A glycine in a short loop between two helices marks the middle of this binding site, with a glutamate just before it and an arginine a little beyond. The target is a HigA-family addiction module antidote protein from Yersiniaceae, and the binder is an antibody Fv.

Target sequence: MSVQHPGEVIQAAVEASGLTLRQVGEKVGISHATLSRLINKKAQLTAEAAVKLGGFCNETPLALLSIQNRYDLAQIMGDDAQI

Starting antibody: VH: QVQLQESGPGLVKPSETLSLTCTVSGGSSSIIGYRWGWIRQPPGKGLEWIGSIFGIEFTDYNPSLKSRVTISVDTSKNQFSLKMNSMTAADTAVYYCARIQRATSNVYDDSGGPFFDYWGQGTLVTVSS VL: QSALTQPPSVSGAPGQRVAISCTGSSADIEDYTAIHWYQQLPRTAPKLLIYGNNKRPSGVPDRFSGSQSGTSASLVITGLQPEDEADYFCQSLDSKLDLIVFGTGTKVTVL

A model of the two together, with the target as the first chain:
Amino acid sequence: MSVQHPGEVIQAAVEASGLTLRQVGEKVGISHATLSRLINKKAQLTAEAAVKLGGFCNETPLALLSIQNRYDLAQIMGDDAQI
Amino acid sequence: QVQLQESGPGLVKPSETLSLTCTVSGGSSSIIGYRWGWIRQPPGKGLEWIGSIFGIEFTDYNPSLKSRVTISVDTSKNQFSLKMNSMTAADTAVYYCARIQRATSNVYDDSGGPFFDYWGQGTLVTVSS
Amino acid sequence: QSALTQPPSVSGAPGQRVAISCTGSSADIEDYTAIHWYQQLPRTAPKLLIYGNNKRPSGVPDRFSGSQSGTSASLVITGLQPEDEADYFCQSLDSKLDLIVFGTGTKVTVL
Repeated sequence: MSVQHPGEVIQAAVEASGLTLRQVGEKVGISHATLSRLINKKAQLTAEAAVKLGGFCNETPLALLSIQNRYDLAQIMGDDAQI
Repeated sequence: QVQLQESGPGLVKPSETLSLTCTVSGGSSSIIGYRWGWIRQPPGKGLEWIGSIFGIEFTDYNPSLKSRVTISVDTSKNQFSLKMNSMTAADTAVYYCARIQRATSNVYDDSGGPFFDYWGQGTLVTVSS
Repeated sequence: QSALTQPPSVSGAPGQRVAISCTGSSADIEDYTAIHWYQQLPRTAPKLLIYGNNKRPSGVPDRFSGSQSGTSASLVITGLQPEDEADYFCQSLDSKLDLIVFGTGTKVTVL
């Protein structure tokens, strides 16, 4: 059981798409730099980014934000925090 | 074990719209989770990429055809489709559908590029008056 | 004006080695990504033979190999077999145009 970051979901979608990171950024309206930081877990997923990425990741914006919230809580409570 | 099968009319009149469907079967994967493409080959000639779709809405088209091409997905039937308007005799070709994959899992490595790992058998479309 | 140029034909006797070149015609050759190769037997669909310049998918014999150097790529068939008589196409992405490009095709004849 691992605590997932939304960057892992984004990375899997980019891999599955067969598109370059630049092409993905152009299609979803998010800069290459921001996508890179999300994938590397160096940025939090904002509500605006979740709306832009939801369709690409085949997730609702709320589902993506929920992944971010679970990750943030685990950092504060500990990686193996029980639900 | 993914299998692709093109279907549609073999004969189209000049100026009319071609409509082809690719049915994806075998395996357990959803059509939304992959990138799919259309390619054509005029008799005795080379291959030309028409366009592709990832998910529901993320399309790319060959710039030379973009003004007349629409690619779409029907998730309930596990199908994706090609519409091409204003057909002419120059559009006579075998039309293939195919699955697109990425050559490298490293998303920062732009050198990987896409390739076509599974192809349909092809369907000949003749444009004749 | 993206194009990948291949020789129209090559030939060899059974057991021999043949090589097929794939060369970008654009002045900005570095705009192409990895080269992939397809075999098309008569009256059949293309089949993936090599991807990512040099990787063989499962089921492709090791007598097929690919390489890329600078401005061109090469497909090599060693130990040529009669069943290798087919058309061969390279393919890449022109990343400047976002255009998937196929090569002009090469007919391999086994003598």

All structures and effects on binding here are computed, so treat them as plausible estimates rather than measurements. Residues are numbered sequentially along each chain. Each design alters the baseline, meaning the best antibody so far.

What does heavy-chain Arg102Ile, in CDR-H3, do to the starting antibody?

Prediction: Affinity is expected to decrease sharply. The arginine lies against target Glu15 and Gly18 and hydrogen-bonds to the Leu19 backbone. Isoleucine's side chain cannot make that bond, a likely reason, although the altered complex is too uncertain for its contacts to be read. Arginine stays.

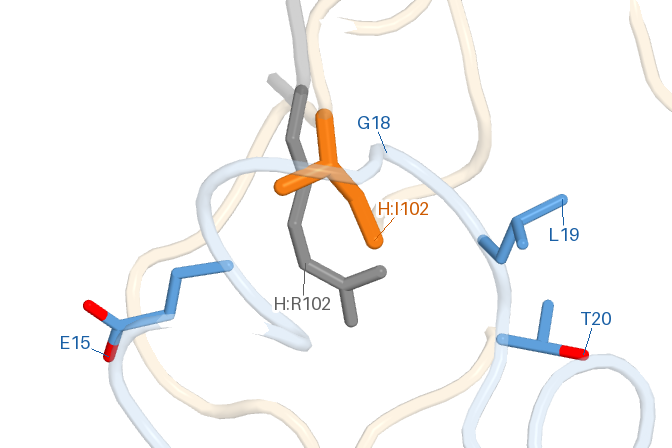
Heavy-chain Arg102Ile, with the old side chain gray, the new one orange, and target Glu15, Gly18, Leu19 and Thr20 blue. Each close-up shows one of several predicted models, with close polar atoms joined by dashes; some don't hold up in repeat predictions, and the text doesn't count them.

How does heavy-chain Tyr108Leu, further along CDR-H3, fare?

Prediction: Modelled affinity increases, and this design becomes the baseline. Tyrosine touches target Leu21, Ser36 and Ile39 and hydrogen-bonds to Asn40 and the Ser36 backbone. Leucine keeps only the packing against Ser36 and Ile39, but heavy-chain Asp110 now meets target Leu21 and bonds to its backbone. The smaller side chain may let the loop settle more favorably.

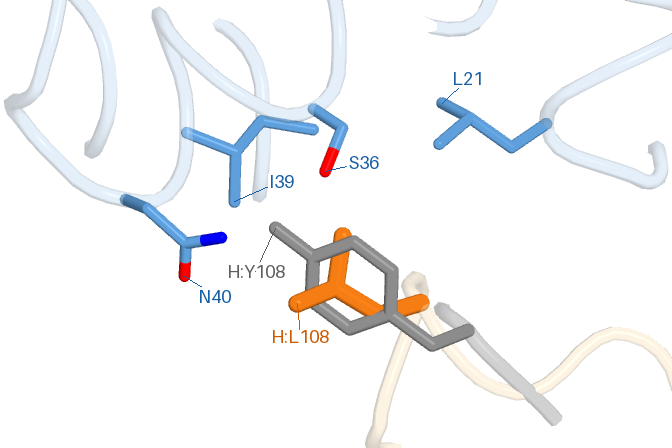
Heavy-chain Tyr108Leu with target Leu21, Ser36, Ile39 and Asn40.

What follows when heavy-chain Gly33Asn adds a side chain in CDR-H1?

Prediction: Computed affinity holds about steady. Glycine only grazes target Ala16, and asparagine adds just a faint contact with Asn58, apparently too little to matter. The baseline keeps glycine.

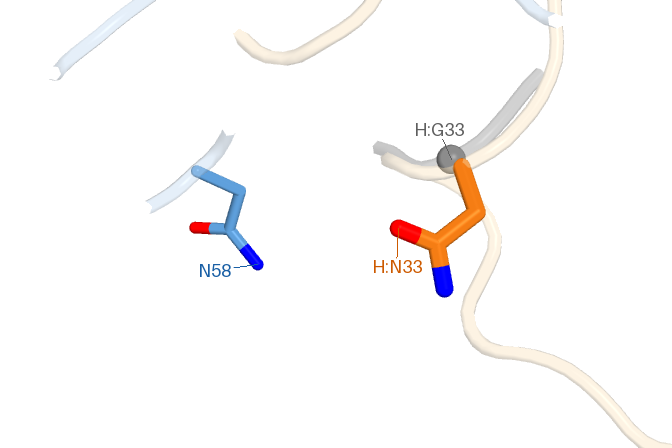
Heavy-chain Gly33Asn with target Asn58.

What if heavy-chain Leu108Val shortens the new CDR-H3 side chain?

Prediction: Expected affinity decreases, so leucine remains. Valine still meets target Ser36 and Ile39 and also touches Leu21, but heavy-chain Arg102 loses its contact with target Gly18. Branching next to the backbone may shift the loop, costing more than the local contact provides.

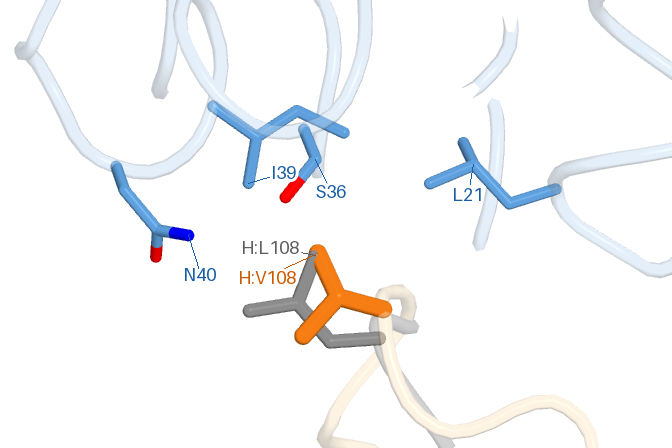
Heavy-chain Leu108Val with target Leu21, Ser36, Ile39 and Asn40.

How does the interface respond to light-chain Asp98Leu in CDR-L3?

Prediction: There is a large decrease in modelled affinity. Aspartate forms a salt bridge with target Arg22 and a hydrogen bond with Gln23, though it sits near the like-charged Glu26. Leucine merely rests against Gln23, and heavy-chain Arg102 again loses target Gly18. The polar bonds seem to outweigh any repulsion, and aspartate stays.

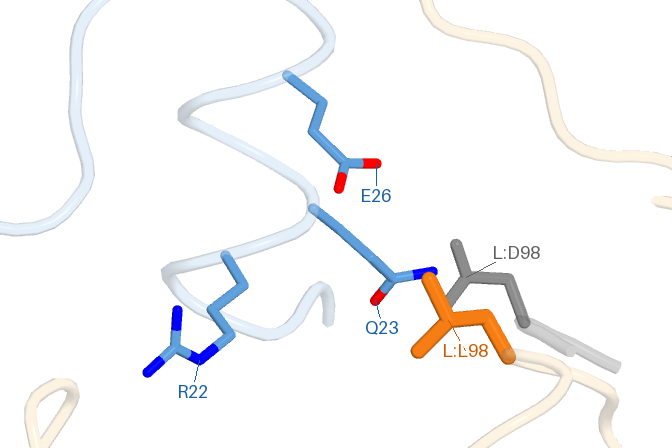
Light-chain Asp98Leu with target Arg22, Gln23 and Glu26.

What comes of making CDR-H1 more polar with heavy-chain Ile32Gln?

Prediction: Computed affinity is essentially unchanged. In this baseline isoleucine only brushes target Asn58, and glutamine does the same, forming no hydrogen bond to the target. The change is dropped.

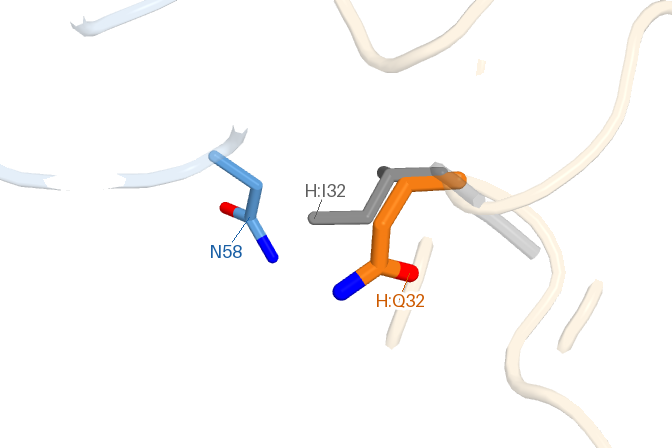
Heavy-chain Ile32Gln with target Asn58.

What does the added hydroxyl of heavy-chain Phe54Tyr do in CDR-H2?

Prediction: It decreases the expected affinity, and phenylalanine is retained. Both rings lie against target Ala16, Ser17 and Phe56, so the contacts do not explain the difference.

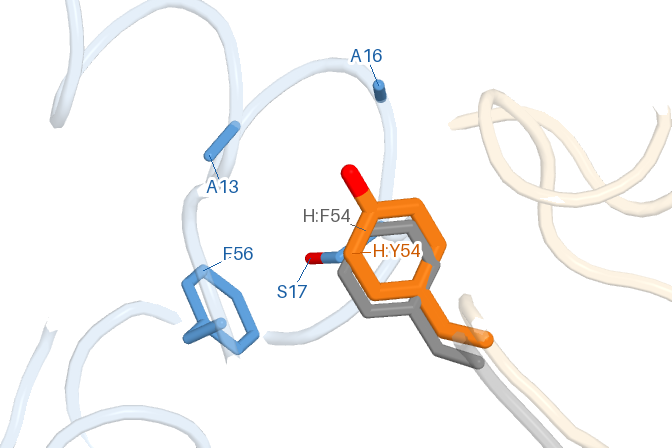
Heavy-chain Phe54Tyr with target Ala13, Ala16, Ser17 and Phe56.

Where does heavy-chain Pro114Ala, late in CDR-H3, take the design?

Prediction: Modelled affinity increases, and alanine joins heavy-chain Leu108 in the baseline. Either residue makes only glancing contact with target Gly18, which leaves the gain unexplained. Proline restricts the backbone, so its removal may let the loop adopt a more suitable shape.

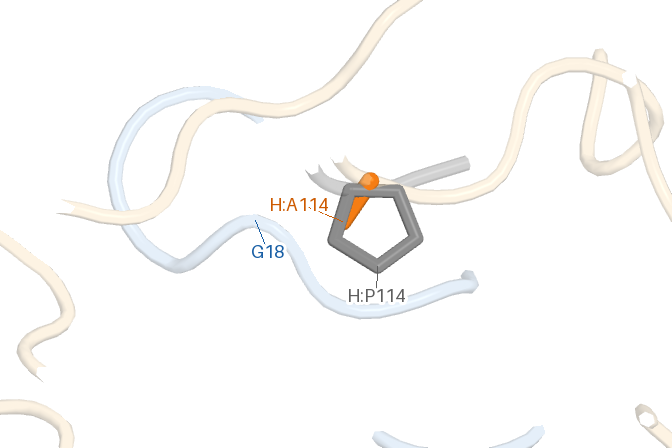
Heavy-chain Pro114Ala with target Gly18.

How does heavy-chain Gly33Asn behave on this baseline?

Prediction: Once more, computed affinity stays about level. Both residues at this CDR-H1 position just skim target Ala16, and the amide finds no bonding partner on the target. Glycine remains.

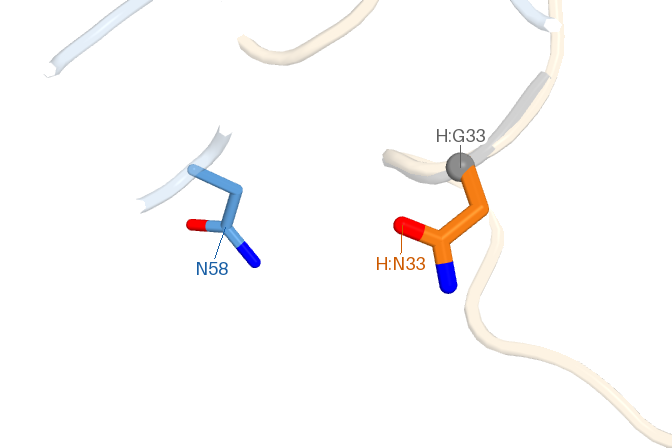
Heavy-chain Gly33Asn with target Asn58.

What happens when light-chain Ser95Thr adds a methyl group in CDR-L3?

Prediction: Expected affinity is much the same, and serine is kept. Both residues hydrogen-bond to target Arg22 through their own backbone, which probably explains why this modest side-chain change is tolerated.

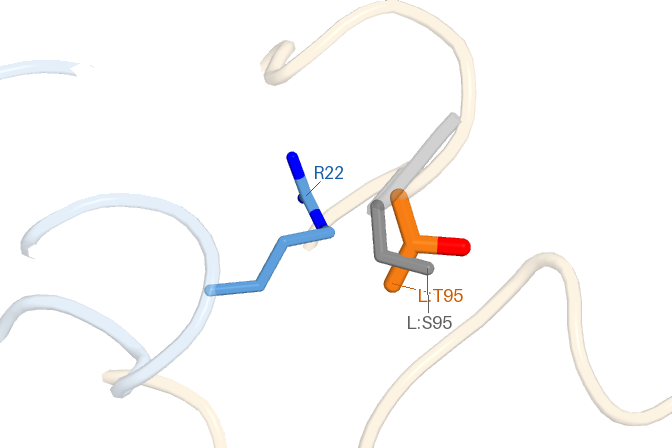
Light-chain Ser95Thr with target Arg22.

What is the effect of heavy-chain Asp110His in CDR-H3?

Prediction: Modelled affinity decreases steeply. Aspartate nestles against target Thr20 and Leu21 and hydrogen-bonds to the backbone of Leu21 and Arg22. These last two begin a helix, where exposed backbone NH groups typically welcome a small, negative side chain. Histidine holds no lasting contact with the target, and heavy-chain Arg35 loses its packing against target Gly18. Aspartate stays.

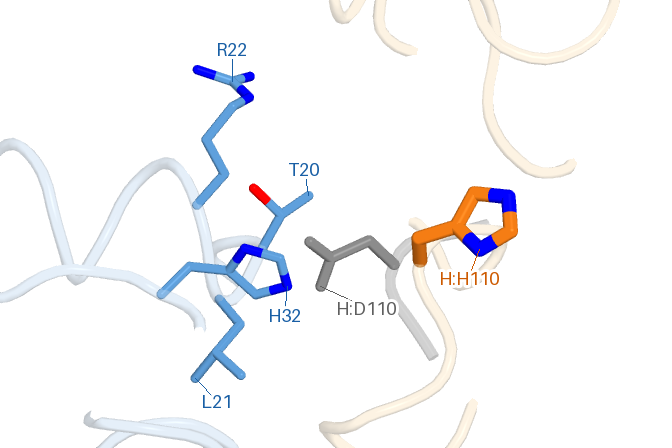
Heavy-chain Asp110His with target Thr20, Leu21, Arg22 and His32.

What about removing a methyl group from CDR-H3 with heavy-chain Thr104Ser?

Prediction: No clear shift appears in computed affinity. Neither residue engages the target consistently, so there seems to be little to gain or lose. Threonine is retained.

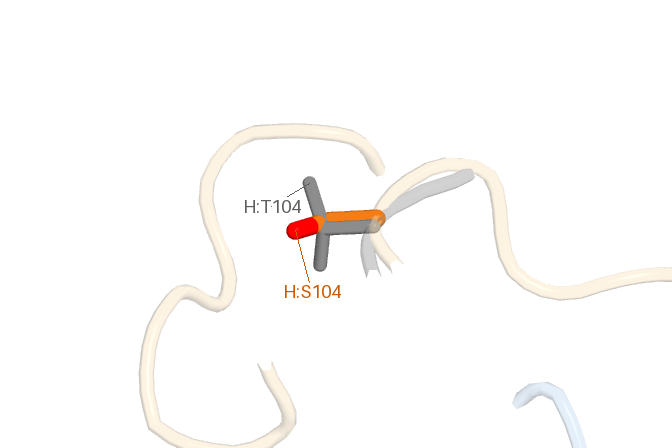
Heavy-chain Thr104Ser, with no target residue near enough to be drawn.

How does heavy-chain Phe54Tyr fare now that the baseline carries Ala114?

Prediction: This time expected affinity is about unchanged, and phenylalanine stays. Either CDR-H2 ring still contacts target Ala16, Ser17 and Phe56. The earlier penalty may depend on the surrounding design or reflect variation in the predictions, but the hydroxyl helps in neither case.

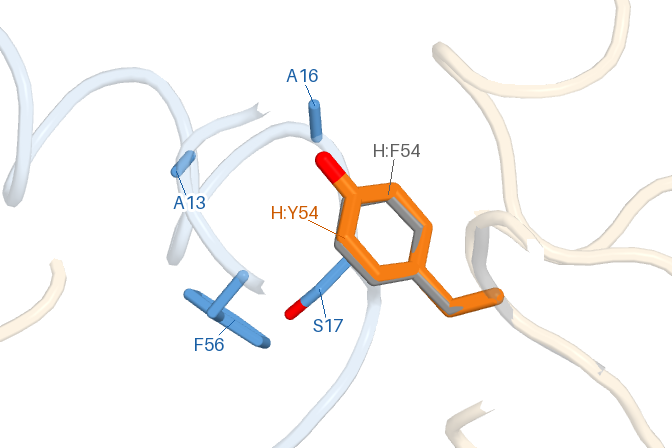
Heavy-chain Phe54Tyr with target Ala13, Ala16, Ser17 and Phe56.

What does the longer side chain of heavy-chain Ser105Gln do in CDR-H3?

Prediction: It leaves modelled affinity roughly where it is. Serine scarcely reaches target Glu15, whereas glutamine lies against it. The added contact may be offset by the cost of ordering a flexible side chain. The baseline keeps serine.

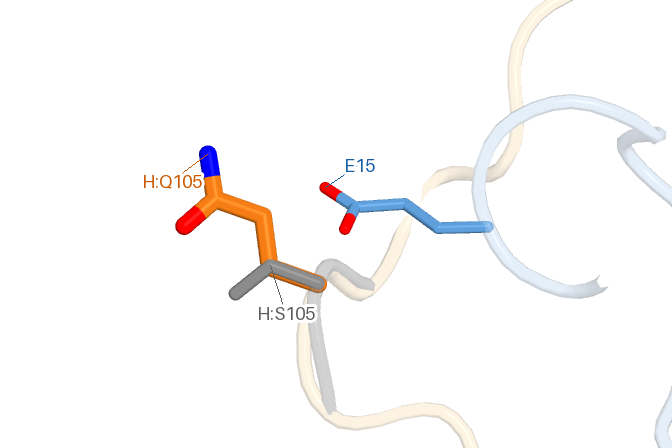
Heavy-chain Ser105Gln with target Glu15.

What results from heavy-chain Arg35Ile in CDR-H1?

Prediction: Computed affinity decreases greatly, so arginine remains. It runs along target Ser17, Gly18 and Leu19 and hydrogen-bonds to the Gly18 backbone. Isoleucine keeps Ser17 and Leu19 but loses Gly18, and light-chain Asp98 loses its hydrogen bond to target Gln23. This target loop appears to need a long hydrogen-bond donor as well as packing.

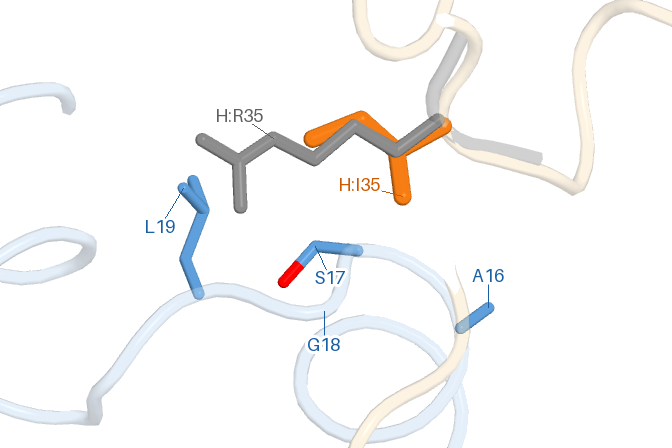
Heavy-chain Arg35Ile with target Ala16, Ser17, Gly18 and Leu19.

The best design overall is heavy-chain Tyr108Leu/Pro114Ala. Its predicted affinity is far higher than that of the starting antibody, and its interface is modelled with confidence.

Final antibody: VH: QVQLQESGPGLVKPSETLSLTCTVSGGSSSIIGYRWGWIRQPPGKGLEWIGSIFGIEFTDYNPSLKSRVTISVDTSKNQFSLKMNSMTAADTAVYYCARIQRATSNVLDDSGGAFFDYWGQGTLVTVSS VL: QSALTQPPSVSGAPGQRVAISCTGSSADIEDYTAIHWYQQLPRTAPKLLIYGNNKRPSGVPDRFSGSQSGTSASLVITGLQPEDEADYFCQSLDSKLDLIVFGTGTKVTVL

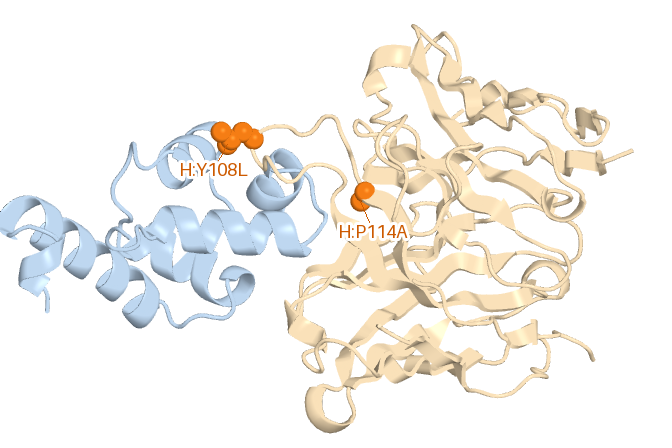
The whole final complex, with the target pale blue, the antibody pale orange and the heavy-chain Tyr108Leu/Pro114Ala side chains as orange spheres.

For this target, the predictions favor polar side chains that engage the backbone in and just after the Gly18 loop. Heavy-chain Arg35 and Arg102 bond to target Gly18 and Leu19, heavy-chain Asp110 meets the helix start at Leu21 and Arg22, and light-chain Asp98 pairs with the charge of target Arg22.

Around these, they favor hydrophobic packing. Leucine at heavy-chain 108 suits target Ser36 and Ile39 better than tyrosine or valine, and heavy-chain Phe54 covers target Ala16, Ser17 and Phe56 with no need for a hydroxyl. Alanine is preferred to proline at heavy-chain 114, perhaps for loop shape. Heavy-chain Phe58, Thr59 and Val107 also make contacts, though no design tests them.

The changes tried at heavy-chain 32, 33, 104 and 105 and light-chain 95 offer little. Above all, the predictions advise against trading either arginine or light-chain Asp98 for a branched hydrophobic residue, or heavy-chain Asp110 for the bulkier histidine.